# Tuning a minibinder along a strand of a bacterial DUF5615 protein

A lone tyrosine marked this site on the target, a bacterial DUF5615 domain-containing protein. It sat in a loop between a partly hydrophobic helix and the C-terminal strand. The 78-residue starting minibinder paired its third strand with that target strand, while its second helix faced nearby charged side chains.

Target sequence: MSPKYLIDVNLPYYFSFWNNPEYIHQLDIERTAKDSDIWSYAQRGAMTIVTKDSDFSNRMLVSLPPPRVIHFRVGNITMKAFHSLVAGIWNEAIELSENYKLVVIFDDKIEAFN

Starting binder: MSAAEKERAVKRRVKEVLREAGVDVEGLPIRVRVIRLAGRPAFHVSIGTRMAMIPYDDGSLEAHLRDGARKYAALVRQ

Predicted structure:
Amino acid sequence: MSPKYLIDVNLPYYFSFWNNPEYIHQLDIERTAKDSDIWSYAQRGAMTIVTKDSDFSNRMLVSLPPPRVIHFRVGNITMKAFHSLVAGIWNEAIELSENYKLVVIFDDKIEAFN
Amino acid sequence: MSAAEKERAVKRRVKEVLREAGVDVEGLPIRVRVIRLAGRPAFHVSIGTRMAMIPYDDGSLEAHLRDGARKYAALVRQ
């Protein structure tokens, strides 16, 4: 099965919400891959990049899918707080990403762009 | 206040904050729906091809509507 989501190096590797074959983590590809290499990898696989890096979301705003982007813009929060946030909104974020090229998740709202 | 009444009131407010940000709202598709987001009451606000889901149980709605309007205005000026 080809993965649908590419998890950026700055997001948890061991994480219950992306511990299945739909997800590939950057560490399983190349820890030090450049952002341009990650973009190209996701583009070739028609994936959604999941990231904390605004560079991917900024590029997505001026690009056509694939890839798509889910951007966590939540600042400095604990792993517990991050887990709680994802538990509350991940199904919604996934559904939105099917219909919008960019989904941006804040601690108190979600935005989506085409 | 019914969901429909809330939706109409927020839609009026969205148009107001867009105008304050310099956006011509005539002909602009704007939709507001009451939803749940992570168990919280929220508004699904669509403006053109973008959307936001904004909880309204903590007093932050007005700030988020203004922020969304400023972001939309910035995008259309590009």

All structures and outcomes here were computed, not measured, with effects on binding inferred by scoring modelled complexes. Each mutant was made from, and compared with, the best design so far, called the incumbent. Mutations always refer to the binder.

## 1. Asp67→Gln + Lys71→Glu

In the second helix, Asp67 formed a salt bridge with target Lys109, and Lys71 another with target Glu111. The mutant came out far behind in the prediction. It had no reliable pose, plausibly because both charge pairs were removed together.

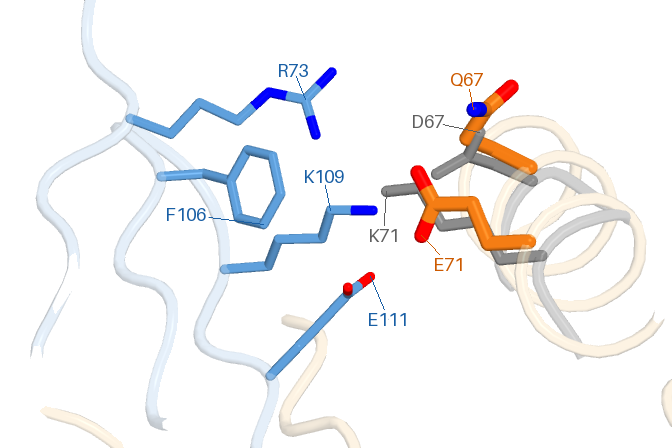
Asp67→Gln and Lys71→Glu near target Lys109 and Glu111, with old side chains gray, new ones orange and target residues blue. Dashes in these pictures mark polar contacts in a single prediction; the text goes by what most predictions agree on, which may be fewer bonds.

## 2. Leu37→Asn + Ala52→Trp

Leu37, in the first strand, rested against target Ile89 and Ile110, while Ala52, in the third, only grazed target Ile110 and Glu111. This pair was far inferior by the score, and its placement was uncertain. Either lost hydrophobic contact or added bulk could have been responsible.

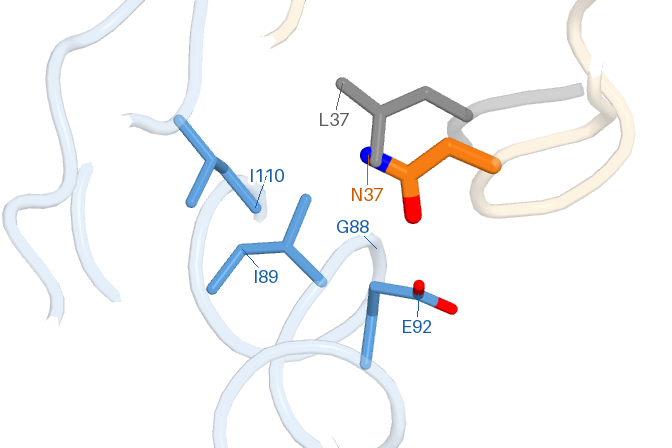
Leu37→Asn, overlaid on the earlier pose, near target Ile89 and Ile110.

## 3. Met53→Leu

Third-strand Met53 lay against target Glu92 and Leu96 and shared a backbone hydrogen bond with target Ile110. Leucine fell far behind in the prediction. No dependable pose emerged; perhaps the shorter, branched side chain fitted the target helix poorly.

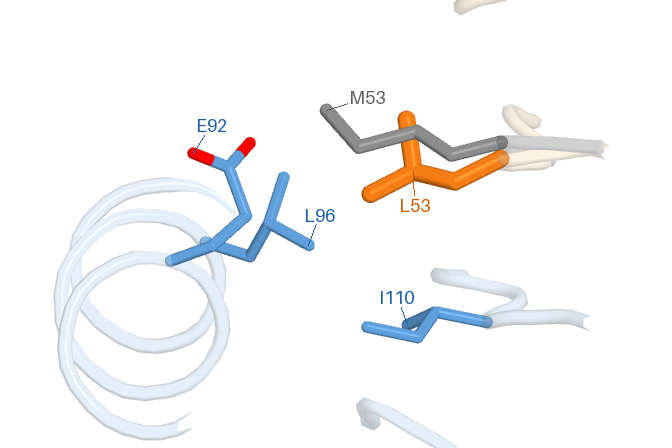
Met53→Leu beside target Glu92, Leu96 and Ile110.

## 4. Leu37→Met

This mutation replaced the leucine touching target Ile89 and Ile110. By the score, methionine was inferior. The binder could not be placed confidently, hinting that shape mattered here as well as hydrophobicity.

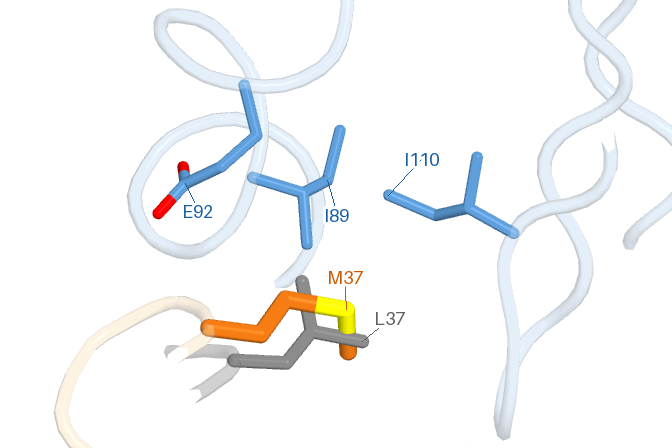
Leu37→Met with target Ile89, Glu92 and Ile110.

## 5. Met51→Gln

Third-strand Met51 contacted target Leu96, Tyr100, Glu111 and Ala112, pairing backbones with the last. Glutamine proved far inferior by the score and left the pose unresolved. A polar amide probably suited this largely nonpolar patch badly.

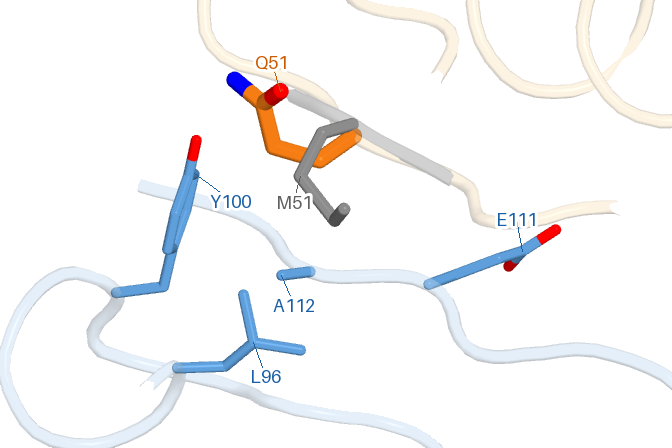
Met51→Gln, overlaid on the earlier pose, near target Leu96, Tyr100 and Ala112.

## 6. His44→Lys

His44, in the second strand, had no consistent contact with the target. The mutant came out far ahead in the prediction and became the incumbent. Lysine made no lasting contact either, so the contacts did not explain the gain.

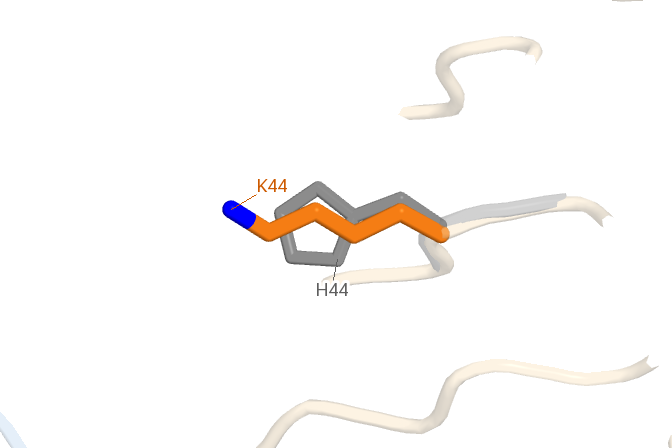
His44→Lys, with no target residue near enough to draw.

## 7. Met51→Leu + Gly59→Pro

Met51 now touched target Leu96, Tyr100 and Ala112, while loop residue Gly59 had no regular partner. The result was far inferior by the score. Leu51 lost target Leu96, binder Leu37 gained target Glu92, and binder Asp58 approached the like-charged target Asp108. Proline may have distorted the loop, but the two mutations were not separated.

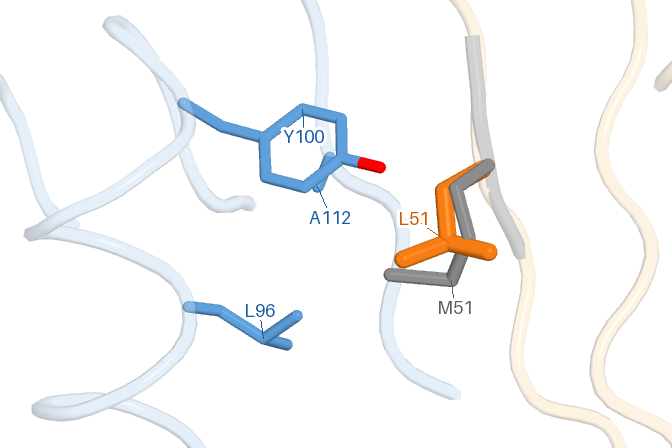
Met51→Leu beside target Leu96, Tyr100 and Ala112.

## 8. Arg50→Ile + Met51→Leu + Ser60→Arg + Leu61→Ala

Third-strand Arg50 leaned on target Phe113, and Met51 on the patch around target Tyr100. Ser60 and Leu61, in the second helix, made no stable target contacts. The prediction put this mutant far ahead, and all four mutations were carried forward.

Arg60 formed a salt bridge with target Asp108, while Ile50 and Leu51 kept target Phe113 and Tyr100, respectively. Binder His64, Lys71 and Leu75 also gained packing. The new charge pair may have anchored the helix, although no mutation could be credited alone.

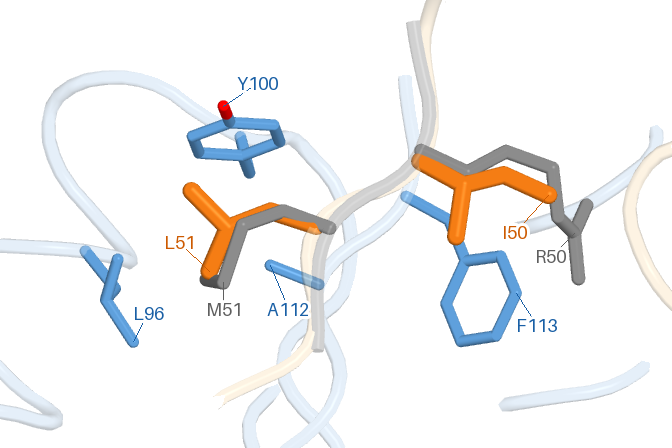
Arg50→Ile and Met51→Leu near target Tyr100, Ala112 and Phe113.

## 9. Ala52→Tyr + Lys71→Asp

Ala52 only brushed the target strand, whereas Lys71 was salt-bridged to target Glu111. This combination came out behind in the prediction. Tyr52 gained contact with that glutamate, but Asp71 put a like charge beside it, and binder Asp67 lost its bridge to target Lys109. The electrostatic cost probably outweighed the added packing.

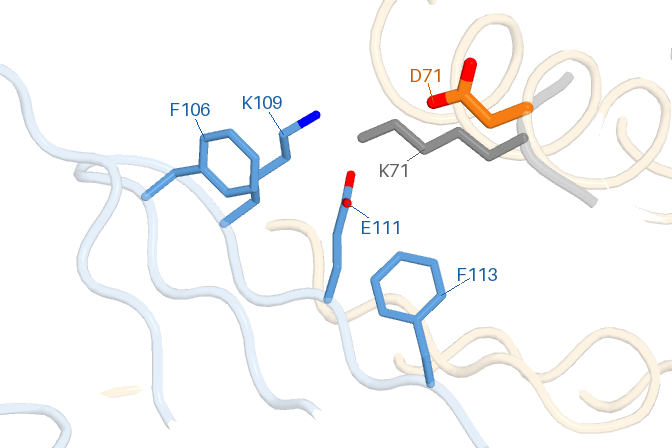
Lys71→Asp near target Lys109, Glu111 and Phe113.

## 10. His64→Glu + Leu75→Tyr

From the second helix, His64 hydrogen-bonded to target Asp108 and touched target Lys109, while Leu75 met target Phe113. The mutant was inferior by the score. Glu64 bridged to the lysine but sat near the negative aspartate. Tyr75 left the phenylalanine for target Leu61 and the backbone of target Asn114. Apparently the new contacts did not repay those lost.

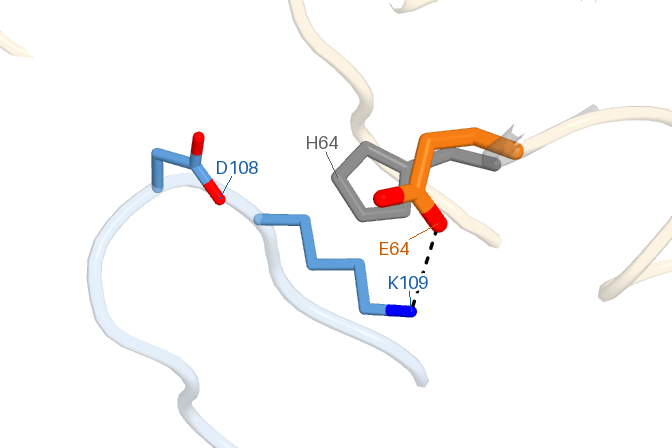
His64→Glu beside target Asp108 and Lys109.

## 11. Leu51→Pro + His64→Phe + Asp67→Lys + Leu75→Gln

Leu51 paired backbones with target Ala112, and the other three engaged target Asp108, Lys109 and Phe113. In the prediction this mutant finished far behind, without a trustworthy pose. Proline lacks the backbone NH used in strand pairing, and Lys67 reversed a paired charge, though any of the four could have contributed.

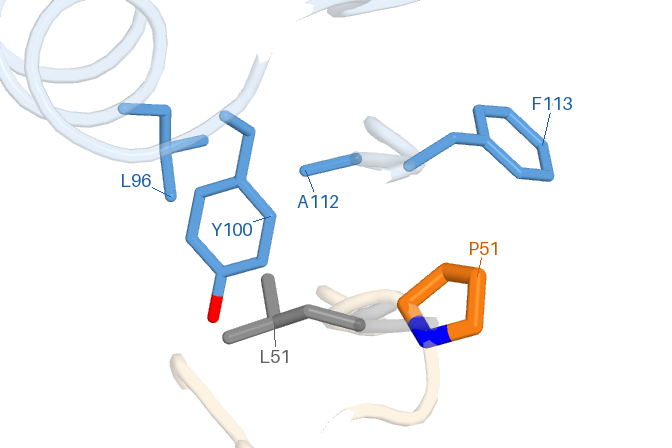
Leu51→Pro with target Tyr100, Ala112 and Phe113.

## 12. Met53→Leu + His64→Phe

Met53 reached target Glu92 and Leu96, and His64 hydrogen-bonded to target Asp108. Together the replacements were far inferior by the score. Leu53 exchanged target Leu96 for target Ile110, which binder Leu37 stopped touching. Phe64 kept its packing but could not make the hydrogen bond. Given mutant 3, leucine was a likely contributor.

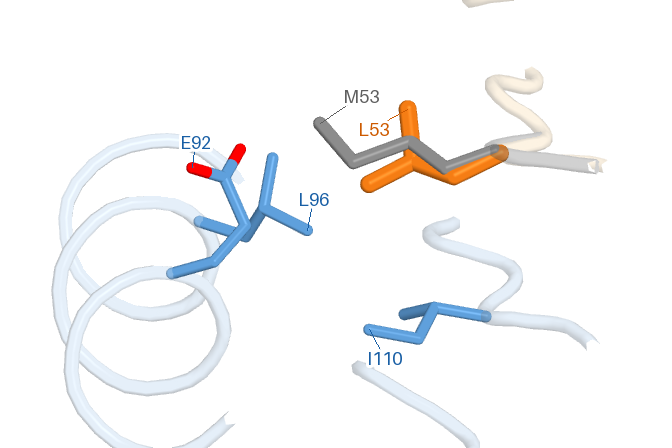
Met53→Leu among target Glu92, Leu96 and Ile110.

## 13. Met53→Ala

Here the side chain lying on target Glu92 and Leu96 was cut to a methyl group. Alanine came out far behind in the prediction. The backbone bond survived, but both packing contacts vanished and the binder's second helix lost some packing too. A new salt bridge from binder Lys44 to target Glu92 seemingly could not compensate.

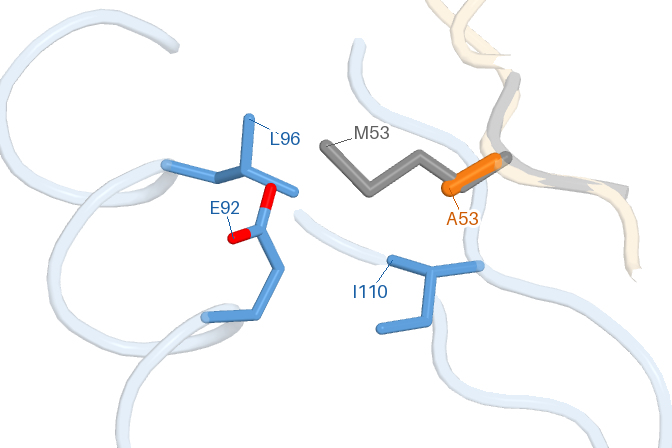
Met53→Ala near target Glu92, Leu96 and Ile110.

## 14. Ala52→Ile + Met53→Trp

Ala52 skimmed the target strand, and Met53 rested on the target helix. By the score, the larger pair was far inferior. Trp53 touched target Glu92, Leu96 and Ile110, while Ile52 remained marginal. The contacts offered no explanation, though crowding was possible.

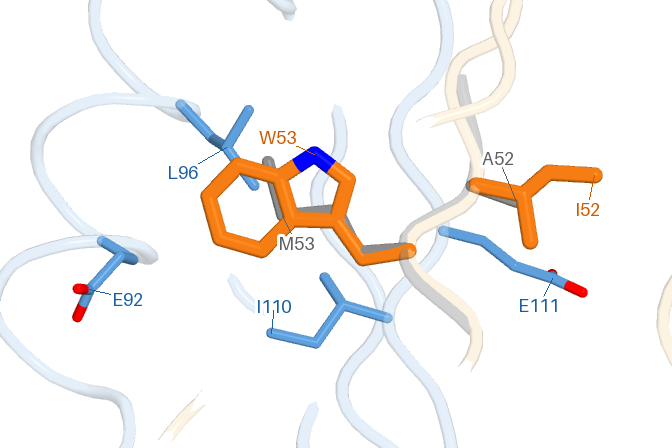
Ala52→Ile and Met53→Trp with target Glu92, Leu96, Ile110 and Glu111.

## 15. Ala38→His + Lys71→Asn

Loop residue Ala38 sat against target Gly88, and Lys71 paired with target Glu111. The prediction left this mutant far behind. His38 kept the glycine contact, but Asn71 scarcely reached the glutamate. Losing that salt bridge was a plausible cause, consistent with mutants 1 and 9, although position 71 was never changed alone.

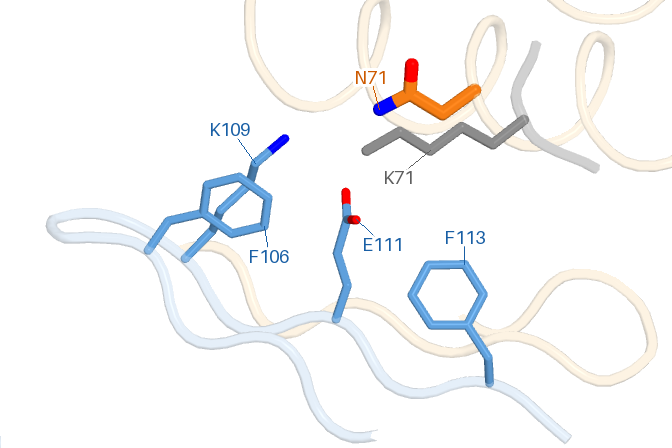
Lys71→Asn near target Lys109, Glu111 and Phe113.

## 16. Ile50→Leu + Leu51→Lys

Ile50 touched target Phe113, and Leu51 touched target Tyr100. The mutant was far inferior by the score, yet both positions kept their partners. The contacts thus gave no answer, though placing a charge on a nonpolar patch may have been costly.

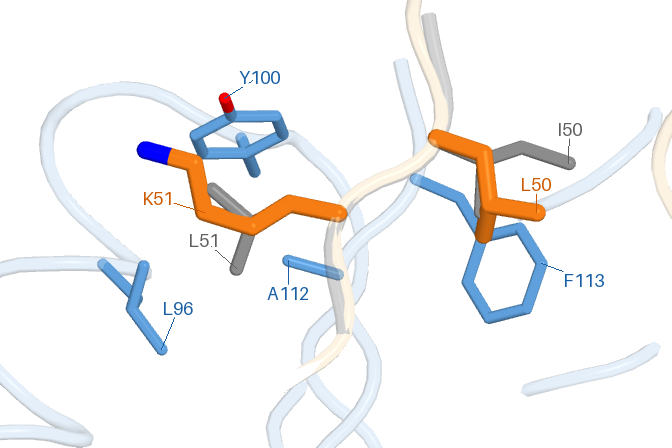
Ile50→Leu and Leu51→Lys near target Leu96, Tyr100 and Phe113.

## 17. Ile54→Arg + His64→Asn

Third-strand Ile54 hardly reached target Lys109, while His64 hydrogen-bonded to target Asp108. This mutant was superior by the score and became the incumbent.

Asn64 kept the hydrogen bond. Arg54 took over the former role of binder Met53, lying against target Glu92 and Leu96 and pairing backbones with target Ile110, and it added a salt bridge to the glutamate. The strand pairing had shifted by one residue: binder Ala52 now bonded to target Ala112, and binder Ile50 to target Asn114. Arginine probably suited the spot by combining a long aliphatic stem with a positive tip, though neither mutation was tested alone.

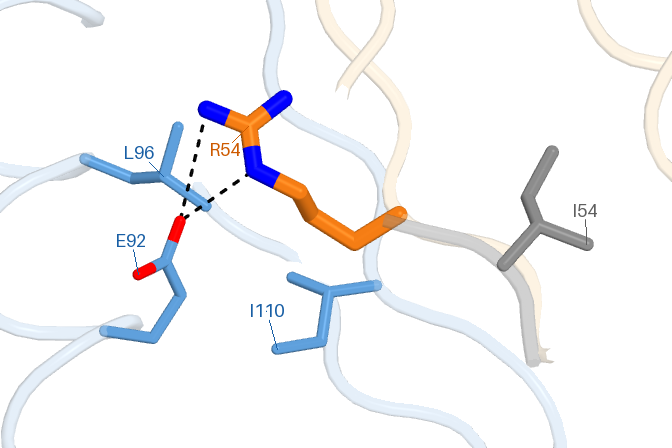
Ile54→Arg near target Glu92, Leu96 and Ile110, with the old binder overlaid on the new pose.

## What this target wants from a binder

Mutant 17 was the best design overall, far ahead of the start in the prediction. It carried His44→Lys + Arg50→Ile + Met51→Leu + Ile54→Arg + Ser60→Arg + Leu61→Ala + His64→Asn.

Final binder: MSAAEKERAVKRRVKEVLREAGVDVEGLPIRVRVIRLAGRPAFKVSIGTILAMRPYDDGRAEANLRDGARKYAALVRQ

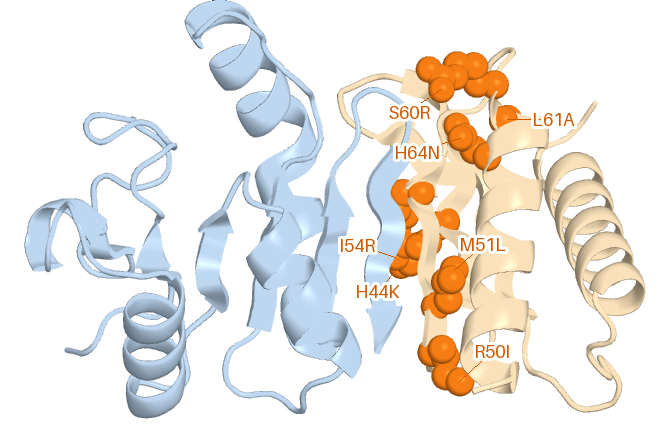
The final complex, with the target pale blue, the binder pale orange and side chains changed from the start as orange spheres.

The predictions favored a strand paired along the target's own, finally through binder positions 50, 52, 54 and 56. They also favored a long, flexible side chain over target Glu92 and Leu96, first Met53 and later Arg54. Nonpolar binder residues surrounded it, with Leu37 on target Ile89 and Ile110, Ala52 on target Tyr100, and Leu51 and Leu75 on target Phe113.

Along the binder's second helix, the preferred pattern was complementary polarity: Arg60 and a hydrogen-bonding residue at 64 for target Asp108, Asp67 for target Lys109, and Lys71 for target Glu111. Binder Lys44 was favored too, for no reason visible in the contacts.

The predictions disfavored mutants that broke those charge pairs or replaced Leu37. Before the strand shifted, they also disfavored those with glutamine, lysine or proline at 51, or alanine, leucine or tryptophan at 53. Those preferences probably belonged to the target patches being touched, so they would need rechecking whenever the strand pairing moves.